The target is a DUF4304 domain-containing protein from bacteria, and the binder is a small helical protein.

Target sequence: MDKKTVETLFGKALAPRGFKKKGTTWYREAQGLLQVVNLQKSSWGASFYVNLAFVPEGMSVEGMPRPKEYQCPIRIRLTSAYPDKKALIERLLRYEDVEMSDEQRTAGIEGMFHDMVLPFMDRLQTVDDLKRAIEGGTFHNASVILVARKHLGLPPP
Starting binder sequence: HRRARRRLLRQQRRLIRVARRALRALGLGAAAAAVEARAGGDIDRLYRGLKRIYLYDPDAESPAAYRFNRAFGLFEQLYMEFEDIR

In silico complex, binder last:
């Protein structure tokens, strides 16, 4: 499977759920926050990483409605959000690995969206959802910058 | 084995180069010059130091912060991949 096909599968999964594409990043406005799904190309091989990010209302990045993923104040990699699925996610996203057929990879990526990406984003649609998730440890292996903690009324790390 | 070890060393060197670029973006040239010595060959300590700068920057919208964030974004991507292969 090639790089472009993976990008197309991401668009097919995200567009019906109200995400809009800019480059290899998809954006959806939720209740008081921007949700961000990023497809990151590996610099060492034919693979991708999936990064998820959030921008609470009032925390604009350069006043941009669609900031780059790495500029977002709250960020987590999909494998950090679902550590028990890490091997599966990585195998699916090694898109030139011929031990998995294109049909198996397509179905697996569709399942990754259905079972992991979309449920994760759907559970975090309000600022209160995000605050509770941070308090509950969802982001302990992720990035929540100090300015975001202050904005959410959370103690410093 | 030997091939995997050489790949890890190349990736570690790249991580150090990108870390120096991130520090220079903030005007921290002395810290950038000392990265390899200060890290003591401990890439994890280097990552924790850079991430602390990233997480605690009170002026995240400055031109220097945007340049740092771009370099650190690349560093973090490489670091997480380095974790996967070691």
């Amino acid at each position: 499977m090639d790089k472009k096909t993976v990008e197309t599968l991401f668009g097919k999964a995200l567009a019906p759920r109200g995400f809009k594409k800019k480059g290899t990043t998809w954006y959806r406005e939720a209740q008081g926050l921007l949700q961000v799904v990023n497809l990151q190309k590996s610099s060492w091989g034919a693979s991708f990483y999936v990064n998820l990010a959030f921008v609470p209302e009032g925390m604009s990045v350069e006043g941009m409605p669609r900031p780059k993923e790495y500029q977002c104040p709250i960020r987590i990699r999909l494998t950090s959000a679902y550590p028990d699925k890490k091997a599966l996610i990585e195998r699916l996203l090694r898109y030139e690995d011929v031990e998995m057929s294109d049909e198996q990879r397509t179905a697996g990526i569709e399942g990754m969206f259905h079972d992991m990406v979309l449920p994760f984003m759907d559970r975090l649609q309000t600022v209160d959802d995000l605050k509770r998730a941070i308090e509950g440890g969802t982001f302990h292996n992720a990035s929540v910058i100090l300015v975001a903690r202050k904005h959410l009324g959370l103690p410093p790390p | 084995h030997r091939r995997a070890r050489r790949r890890l060393l190349r990736q570690q060197r790249r991580l150090i180069r990108v870390a120096r670029r991130a520090l220079r973006a903030l005007g921290l040239g002395a810290a950038a010059a000392a990265v390899e010595a200060r890290a003591g060959g401990d890439i994890d300590r280097l990552y924790r130091g850079l991430k602390r700068i990233y997480l605690y920057d009170p002026d995240a919208e400055s031109p220097a912060a945007y340049r740092f964030n771009r370099a650190f974004g690349l560093f973090e991507q490489l670091y997480m991949e380095f974790e996967d292969i070691r």

Every structure, contact and outcome described here is a model's prediction; none of it has been measured in a laboratory.

Q: The first parent, meaning the best design so far, is the starting binder itself. Y66 sits on its helix 4. What happens with the swap Y66->Q, which trades a large aromatic ring for a smaller, polar amide?

A: Predicted binding is improved, and Q66 is carried forward. In the old model, the binder's Y66 packs against V61 and E62 of the target; Q66 keeps only the contact with E62. Elsewhere, the binder's R10 now packs against the target's W44, Q11 hydrogen-bonds to W44, and Y54 hydrogen-bonds to R75. Perhaps a polar side chain simply suits the neighborhood of charged E62 better than a bulky ring does, but the gains farther away may matter as much, and this round cannot separate them.

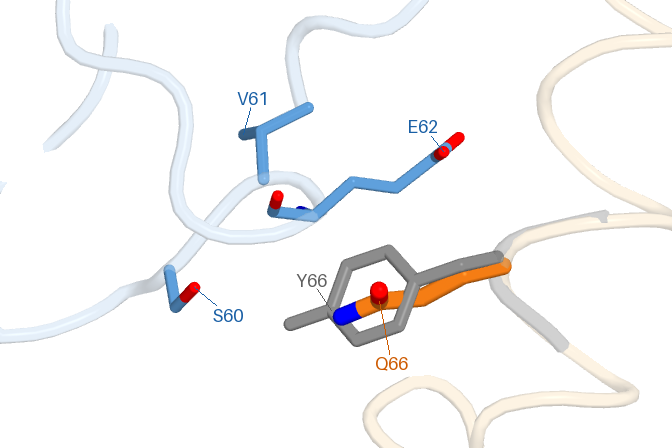
Y66->Q on the binder, with the old side chain in gray, the new one in orange and the target's S60, V61 and E62 in blue; the old binder is laid onto the new pose. These views use one predicted model apiece and draw its polar contacts as dashes; a bond that most other predictions lack is treated as absent in the text.

Q: Further along helix 4 is E76, an acidic residue. What does the swap E76->A do, cutting the side chain back to a single methyl group?

A: Predicted binding is reduced, so the parent keeps E76. In the parent, this glutamate forms a salt bridge with the target's R75. Alanine has no charge to offer that arginine, and the loss of the pairing is a likely reason for the result. The model also fails to place the altered binder with confidence, which leaves no trustworthy new contacts to read.

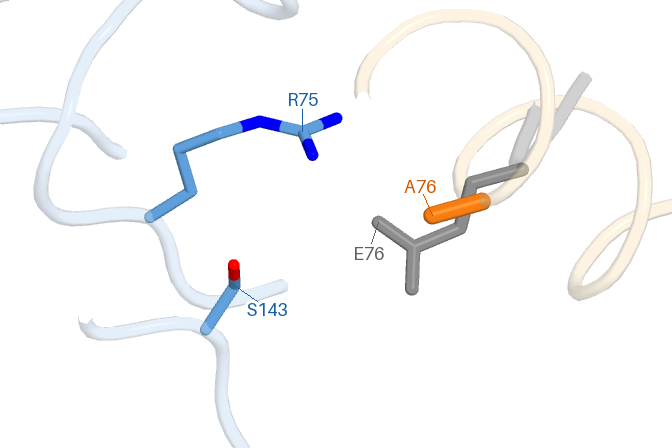
E76->A on the binder, shown with R75 and S143 of the target.

Q: Now a loop residue, E61. What follows from the swap E61->T, which removes a negative charge and shortens the side chain?

A: Predicted binding is essentially unchanged, and the parent stays as it is. E61 packs against the target's V147, while T61 makes no lasting contact with the target. Two contacts elsewhere also disappear: the hydrogen bond from the binder's Y54 to R75, and the packing of the binder's Q77 on Y70. Losing all three without a predicted penalty suggests that none is decisive in this setting, though the contacts do not say what makes up for them.

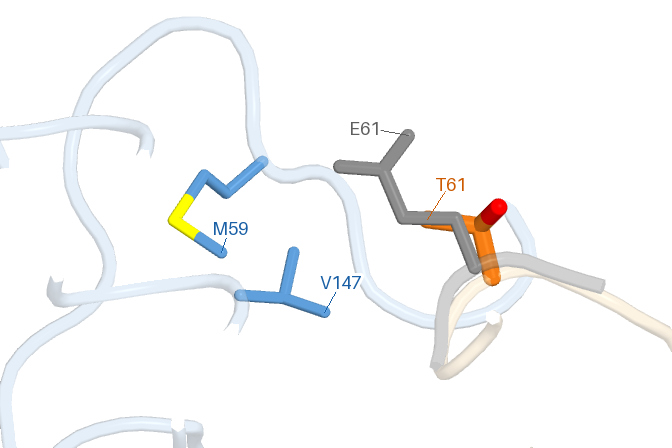
E61->T on the binder, shown with M59 and V147 of the target.

Q: Next door in the same loop is A60, about as small as a side chain gets. What if it becomes a large aromatic one, through the swap A60->F?

A: Predicted binding does not change noticeably, and A60 remains in the parent. The alanine touches only V147 of the target. The phenylalanine reaches much more: M59, V61, P73, I145 and V147, a largely greasy set that an aromatic ring should suit. Yet the extra packing brings no predicted gain. More contact is not automatically better binding, and the contact list does not reveal what offsets it.

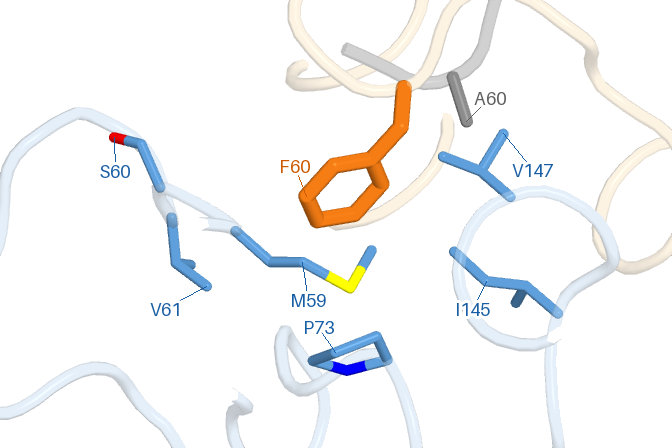
A60->F on the binder, shown with M59, S60, V61, P73, I145 and V147 of the target.

Q: Back on helix 4, M80 is uncharged and flexible. How does the design respond to the swap M80->R, which introduces a positive charge?

A: Predicted binding is reduced, and the parent keeps its methionine. M80 packs against the target's R77. The new R80 still packs there, but it now brings one positive charge close to another, and that repulsion probably contributes to the drop. The hydrogen bond between the binder's Y54 and the target's R75 is lost as well.

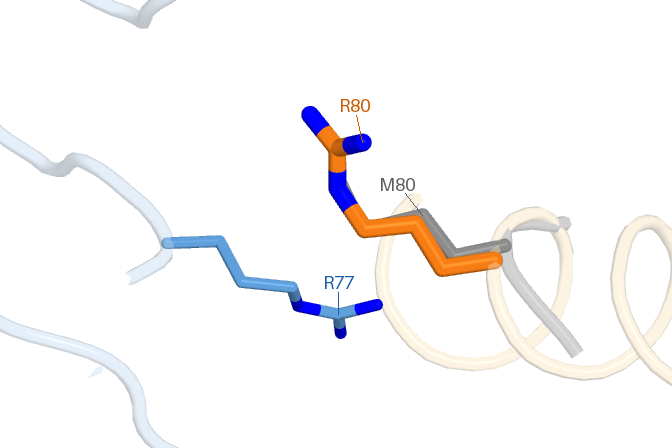
M80->R on the binder, shown with R77 of the target.

Q: Also on helix 4, the binder's Q77 is polar but neutral. What does the swap Q77->R bring, with its longer reach and positive charge?

A: Predicted binding is improved, and R77 joins Q66 in the new parent. The old glutamine packs against Q40 and Y70 of the target. The arginine keeps both of those contacts and adds a hydrogen bond to N38 and a salt bridge with E69. One contact goes the other way, as the binder's R14 loses its hydrogen bond to S43. A positive charge meeting the target's acidic E69 is the most natural explanation. Compare the previous round, where an arginine three positions along faces a like charge instead.

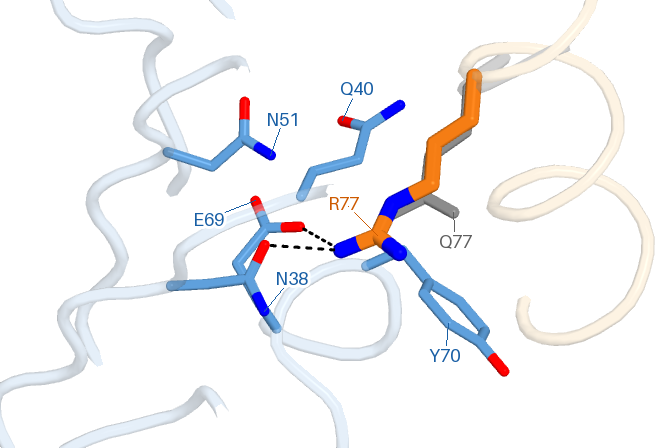
Q77->R on the binder, shown with N38, Q40, N51, E69 and Y70 of the target.

Q: E81 lies one helical turn beyond that arginine. What happens when its charge is reversed by the swap E81->R?

A: Predicted binding is greatly reduced, and E81 stays in the parent. This glutamate is busy: it packs against S42, S43, W44 and Y49 of the target and hydrogen-bonds to S43, including its backbone, and to W44. With arginine, the model finds no confident placement for the binder, so the replacement contacts cannot be read. The likely cost is the loss of an acidic side chain that serves the target's S42 to W44 stretch.

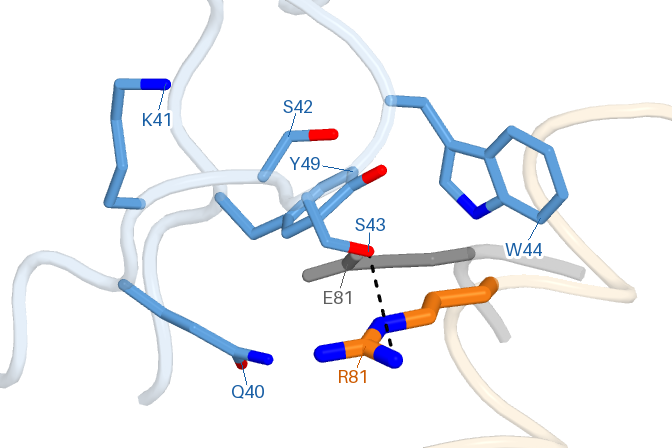
E81->R on the binder, shown with Q40, K41, S42, S43, W44 and Y49 of the target.

Q: In the binder's loop before helix 4, D57 carries a negative charge. What comes of the swap D57->L, which makes the side chain hydrophobic?

A: Predicted binding is improved, and L57 is carried forward with Q66 and R77. The direct contacts are faint both before and after: D57 just grazes V147 of the target, and L57 just grazes L146 and V147. Other changes are mixed. The binder's K51 no longer sits near the like-charged R75, but Y54 loses a hydrogen bond to the backbone of C72, and Q66 loses one to the backbone of E62. A greasy side chain may be more at ease beside L146 and V147 than a charged one, though contacts this slight explain the gain only weakly.

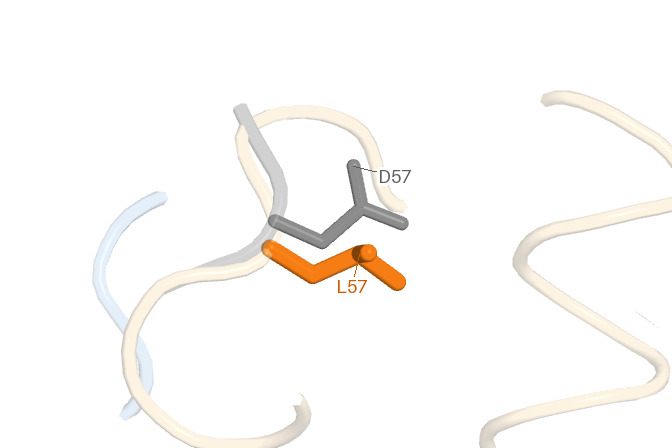
D57->L on the binder; no target residue is close enough to be drawn.

Q: Return to M80, this time with a gentler change. What does the swap M80->L do, replacing one uncharged hydrophobic side chain with another?

A: Predicted binding is about the same, and the parent keeps M80. Both side chains pack against the target's R77. Elsewhere, the binder's E81 gains hydrogen bonds to Q40 and S42, while R10 and Q11 lose their contacts with W44. Taken with the earlier arginine at this position, the result suggests that staying uncharged beside R77 matters more than the exact hydrophobic shape.

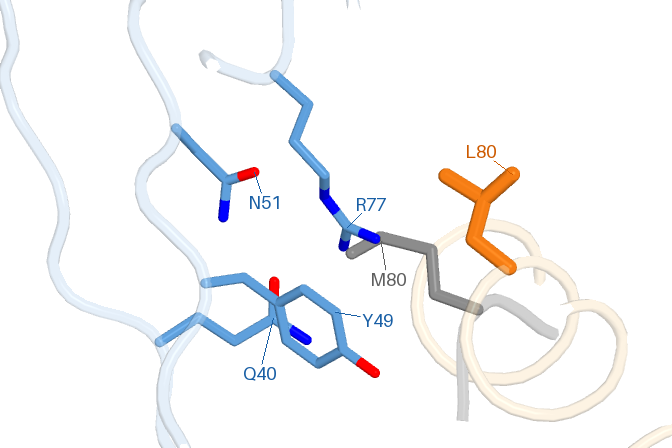
M80->L on the binder, shown with Q40, Y49, N51 and R77 of the target.

Q: What if E81 gives way not to a positive charge but to a large, neutral aromatic ring, in the swap E81->F?

A: Predicted binding is greatly reduced, and the parent is untouched. The glutamate's packing on S42, S43, W44 and Y49 and its hydrogen bonds to S43 and W44 are again at stake. Phenylalanine's side chain cannot form ordinary hydrogen bonds of that kind, which probably hurts here. Once more the model has no confident placement, so nothing can be said about what F81 touches.

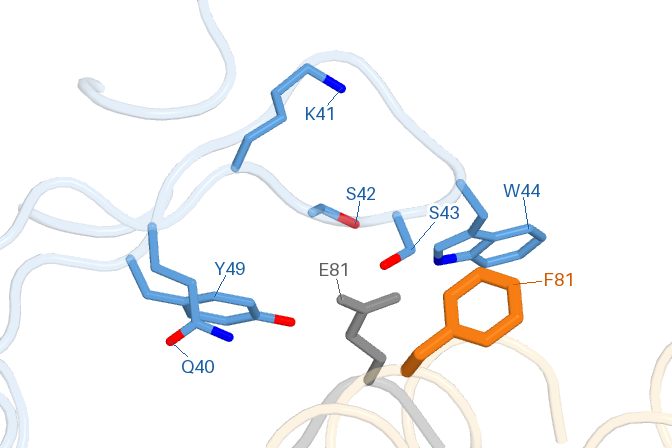
E81->F on the binder, shown with Q40, K41, S42, S43, W44 and Y49 of the target.

Q: Perhaps a small polar residue can do the job at this position. How does the swap E81->T fare?

A: Predicted binding is greatly reduced here too, and E81 remains. T81 packs against the target's W44, and its own backbone hydrogen-bonds to that residue, but the contacts with S42, S43 and Y49 are gone. The binder's R10 and Q11 also lose their contacts with W44. Threonine is polar but shorter and uncharged, so polarity alone does not seem to replace glutamate. Across arginine, phenylalanine and threonine, the same inference holds: this spot appears to need the acidic side chain.

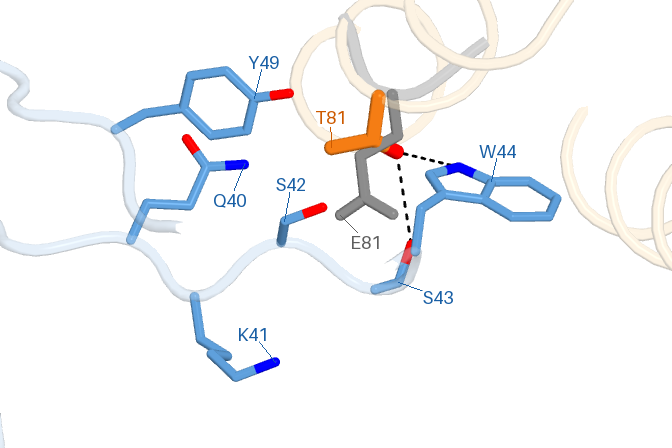
E81->T on the binder, shown with Q40, K41, S42, S43, W44 and Y49 of the target.

Q: A19 is on helix 1, with no steady contact with the target. Can the swap A19->M, to a longer hydrophobic side chain, matter at all?

A: Predicted binding is greatly improved, and M19 enters the parent beside Q66, L57 and R77. Yet M19 makes no steady contact with the target either. What changes is the rest of helix 1: the binder's R5 now packs against W44, and L8 against S43 and W44, while R7 and R10 stop packing on W44 and Q11 loses its hydrogen bond to it. Any benefit must therefore be indirect. The contacts show a rearrangement around W44, but not how residue 19 causes it.

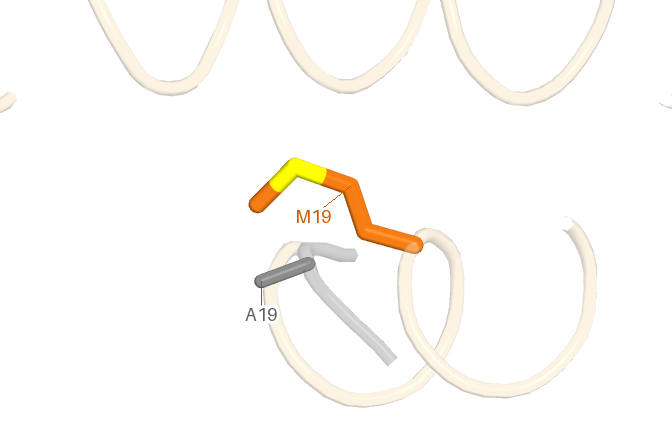
A19->M on the binder, with the old binder laid onto the new pose; no target residue is close enough to be drawn.

Q: L74, on helix 4, is hydrophobic. What does the polar swap L74->Q do?

A: Predicted binding is unchanged, within what the model can tell, and L74 stays. Leucine and glutamine both pack against the target's Y70, so the main local contact survives the change in polarity. The binder's E81 loses its hydrogen bond to S42, without a noticeable predicted cost.

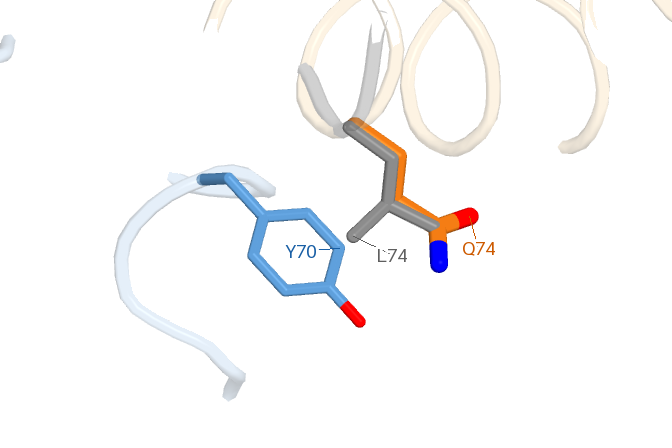
L74->Q on the binder, shown with Y70 of the target.

Q: Consider the opposite kind of change on the same helix. Where does the swap N69->V lead, from a polar side chain to a hydrophobic one?

A: Predicted binding holds steady, and the parent keeps N69. The asparagine only brushes Y70 of the target, whereas the valine packs against Q71. The binder's A4 also gains a contact with W44. These small additions do not amount to a predicted advantage.

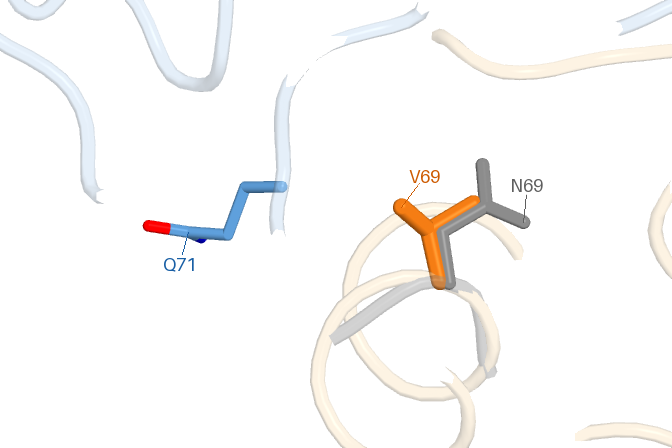
N69->V on the binder, shown with Q71 of the target.

Q: R70 is the next residue along. What should we expect from the swap R70->E, a complete reversal of charge?

A: Predicted binding is about the same, and R70 stays in the parent. That may surprise, because R70 forms a salt bridge with the target's E62 and packs on Q71, while E70 places a like charge near E62. The new glutamate does pack on both Y70 and Q71, and the binder's A4 gains contact with W44. These may offset the lost pairing, but the contacts do not prove it. A salt bridge in a model is not always one the prediction depends on.

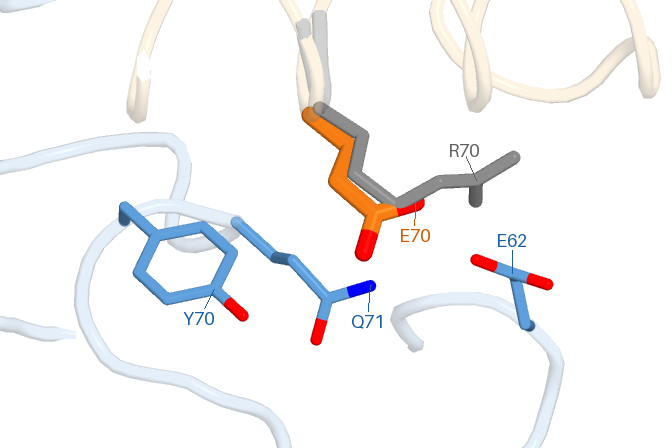
R70->E on the binder, shown with E62, Y70 and Q71 of the target.

Q: Over on helix 3, Y56 is aromatic with a hydroxyl group. Does the swap Y56->W, to a larger aromatic, change the picture?

A: Predicted binding is unchanged, and Y56 is retained. The tyrosine packs against P157 of the target and hydrogen-bonds to its backbone. The tryptophan gives up that hydrogen bond but packs on both P156 and P157. Aromatic rings commonly pack well on prolines, so one kind of contact may be standing in for the other.

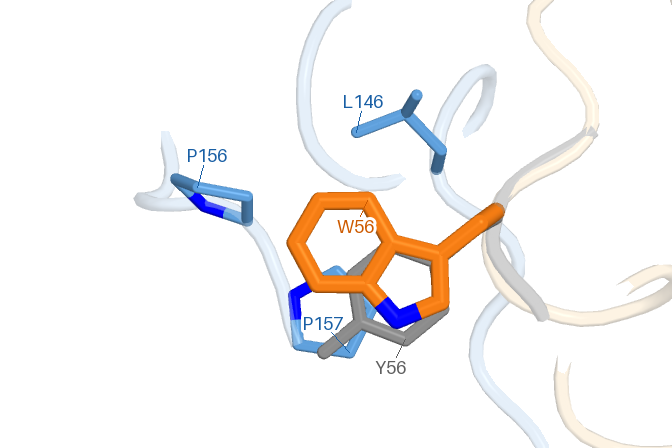
Y56->W on the binder, shown with L146, P156 and P157 of the target.

Q: The loop position 60 comes up again. Would the swap A60->Y, an aromatic ring that also carries a hydroxyl, behave differently from the phenylalanine tried earlier?

A: No: predicted binding is again about the same, and the parent keeps A60. Y60 packs against M59, I145 and V147 of the target and hydrogen-bonds to the backbone of M59. The binder's A4 gains packing on W44, and Q66 a hydrogen bond to the backbone of E62. Against that, E81 loses its packing and hydrogen bond with S42. Those losses may cancel the local gains, but that is only a possibility.

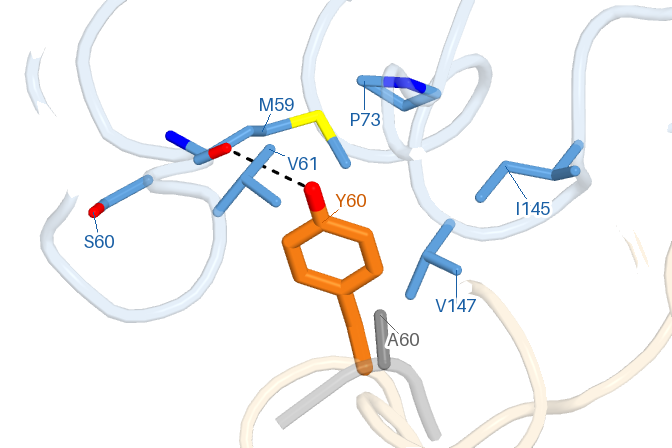
A60->Y on the binder, shown with M59, S60, V61, P73, I145 and V147 of the target.

Q: What about F72 on helix 4, in the swap F72->M, from an aromatic ring to a flexible hydrophobic chain?

A: Predicted binding is unchanged, and F72 stays. The phenylalanine has only a marginal contact with the target's R75, and the methionine has no steady one. Elsewhere, the binder's A4 packs on W44, Y54 on R75 and L55 on I145, all new contacts, yet they bring no predicted gain.

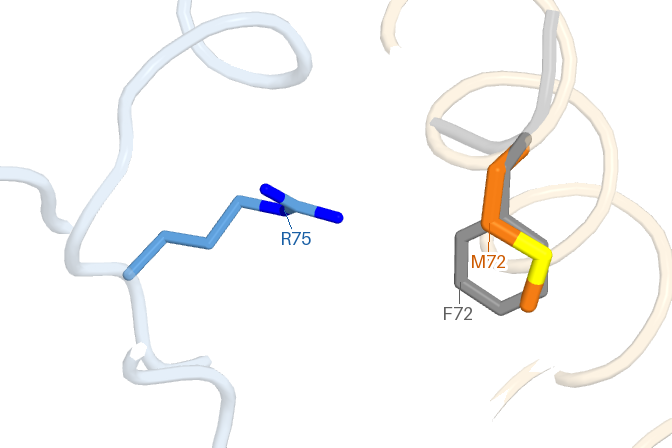
F72->M on the binder, shown with R75 of the target.

The best design overall is therefore the parent that carries four swaps: A19->M, D57->L, Y66->Q and Q77->R. Its predicted binding is greatly improved over the starting design.

Best binder sequence: HRRARRRLLRQQRRLIRVMRRALRALGLGAAAAAVEARAGGDIDRLYRGLKRIYLYLPDAESPAAQRFNRAFGLFERLYMEFEDIR

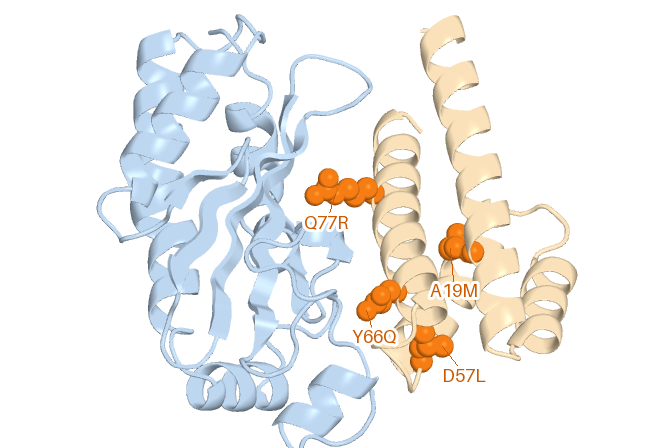
The whole final complex, with the target in pale blue, the binder in pale orange and the side chains that differ from the start as orange spheres.

So what does this target want from a binder? The predictions favor a helix 4 whose charges answer the target's own. Position 81 is the clearest case: glutamate serves the S42 to W44 stretch, and three quite different replacements all greatly reduce predicted binding. At 76, an acidic residue suits the target's R75, though only alanine has been tried against it. At 77, arginine suits E69 while still packing on Q40 and Y70. At 80, beside the target's R77, an uncharged hydrophobic residue is favored, and a positive charge is best avoided.

Around these positions, the predictions favor glutamine over tyrosine at 66 and leucine over aspartate at 57, although the contacts account for either only in part. Methionine at 19 is favored too, for reasons that remain unclear. In the final model, the target's W44 is a broad landing site, packed by H1, R5, L8, F82 and I85 of the binder, but those residues have not been tested one by one.

Other positions look forgiving. An aromatic residue at 56 works as tyrosine or tryptophan, 74 accepts leucine or glutamine, and 60 gains nothing from a large ring. Even the salt bridge at 70 can be reversed without a clear predicted cost. The habit to avoid is counting contacts as if each were worth the same: here, the predictions depend far more on matching charge at a few positions than on adding contact everywhere.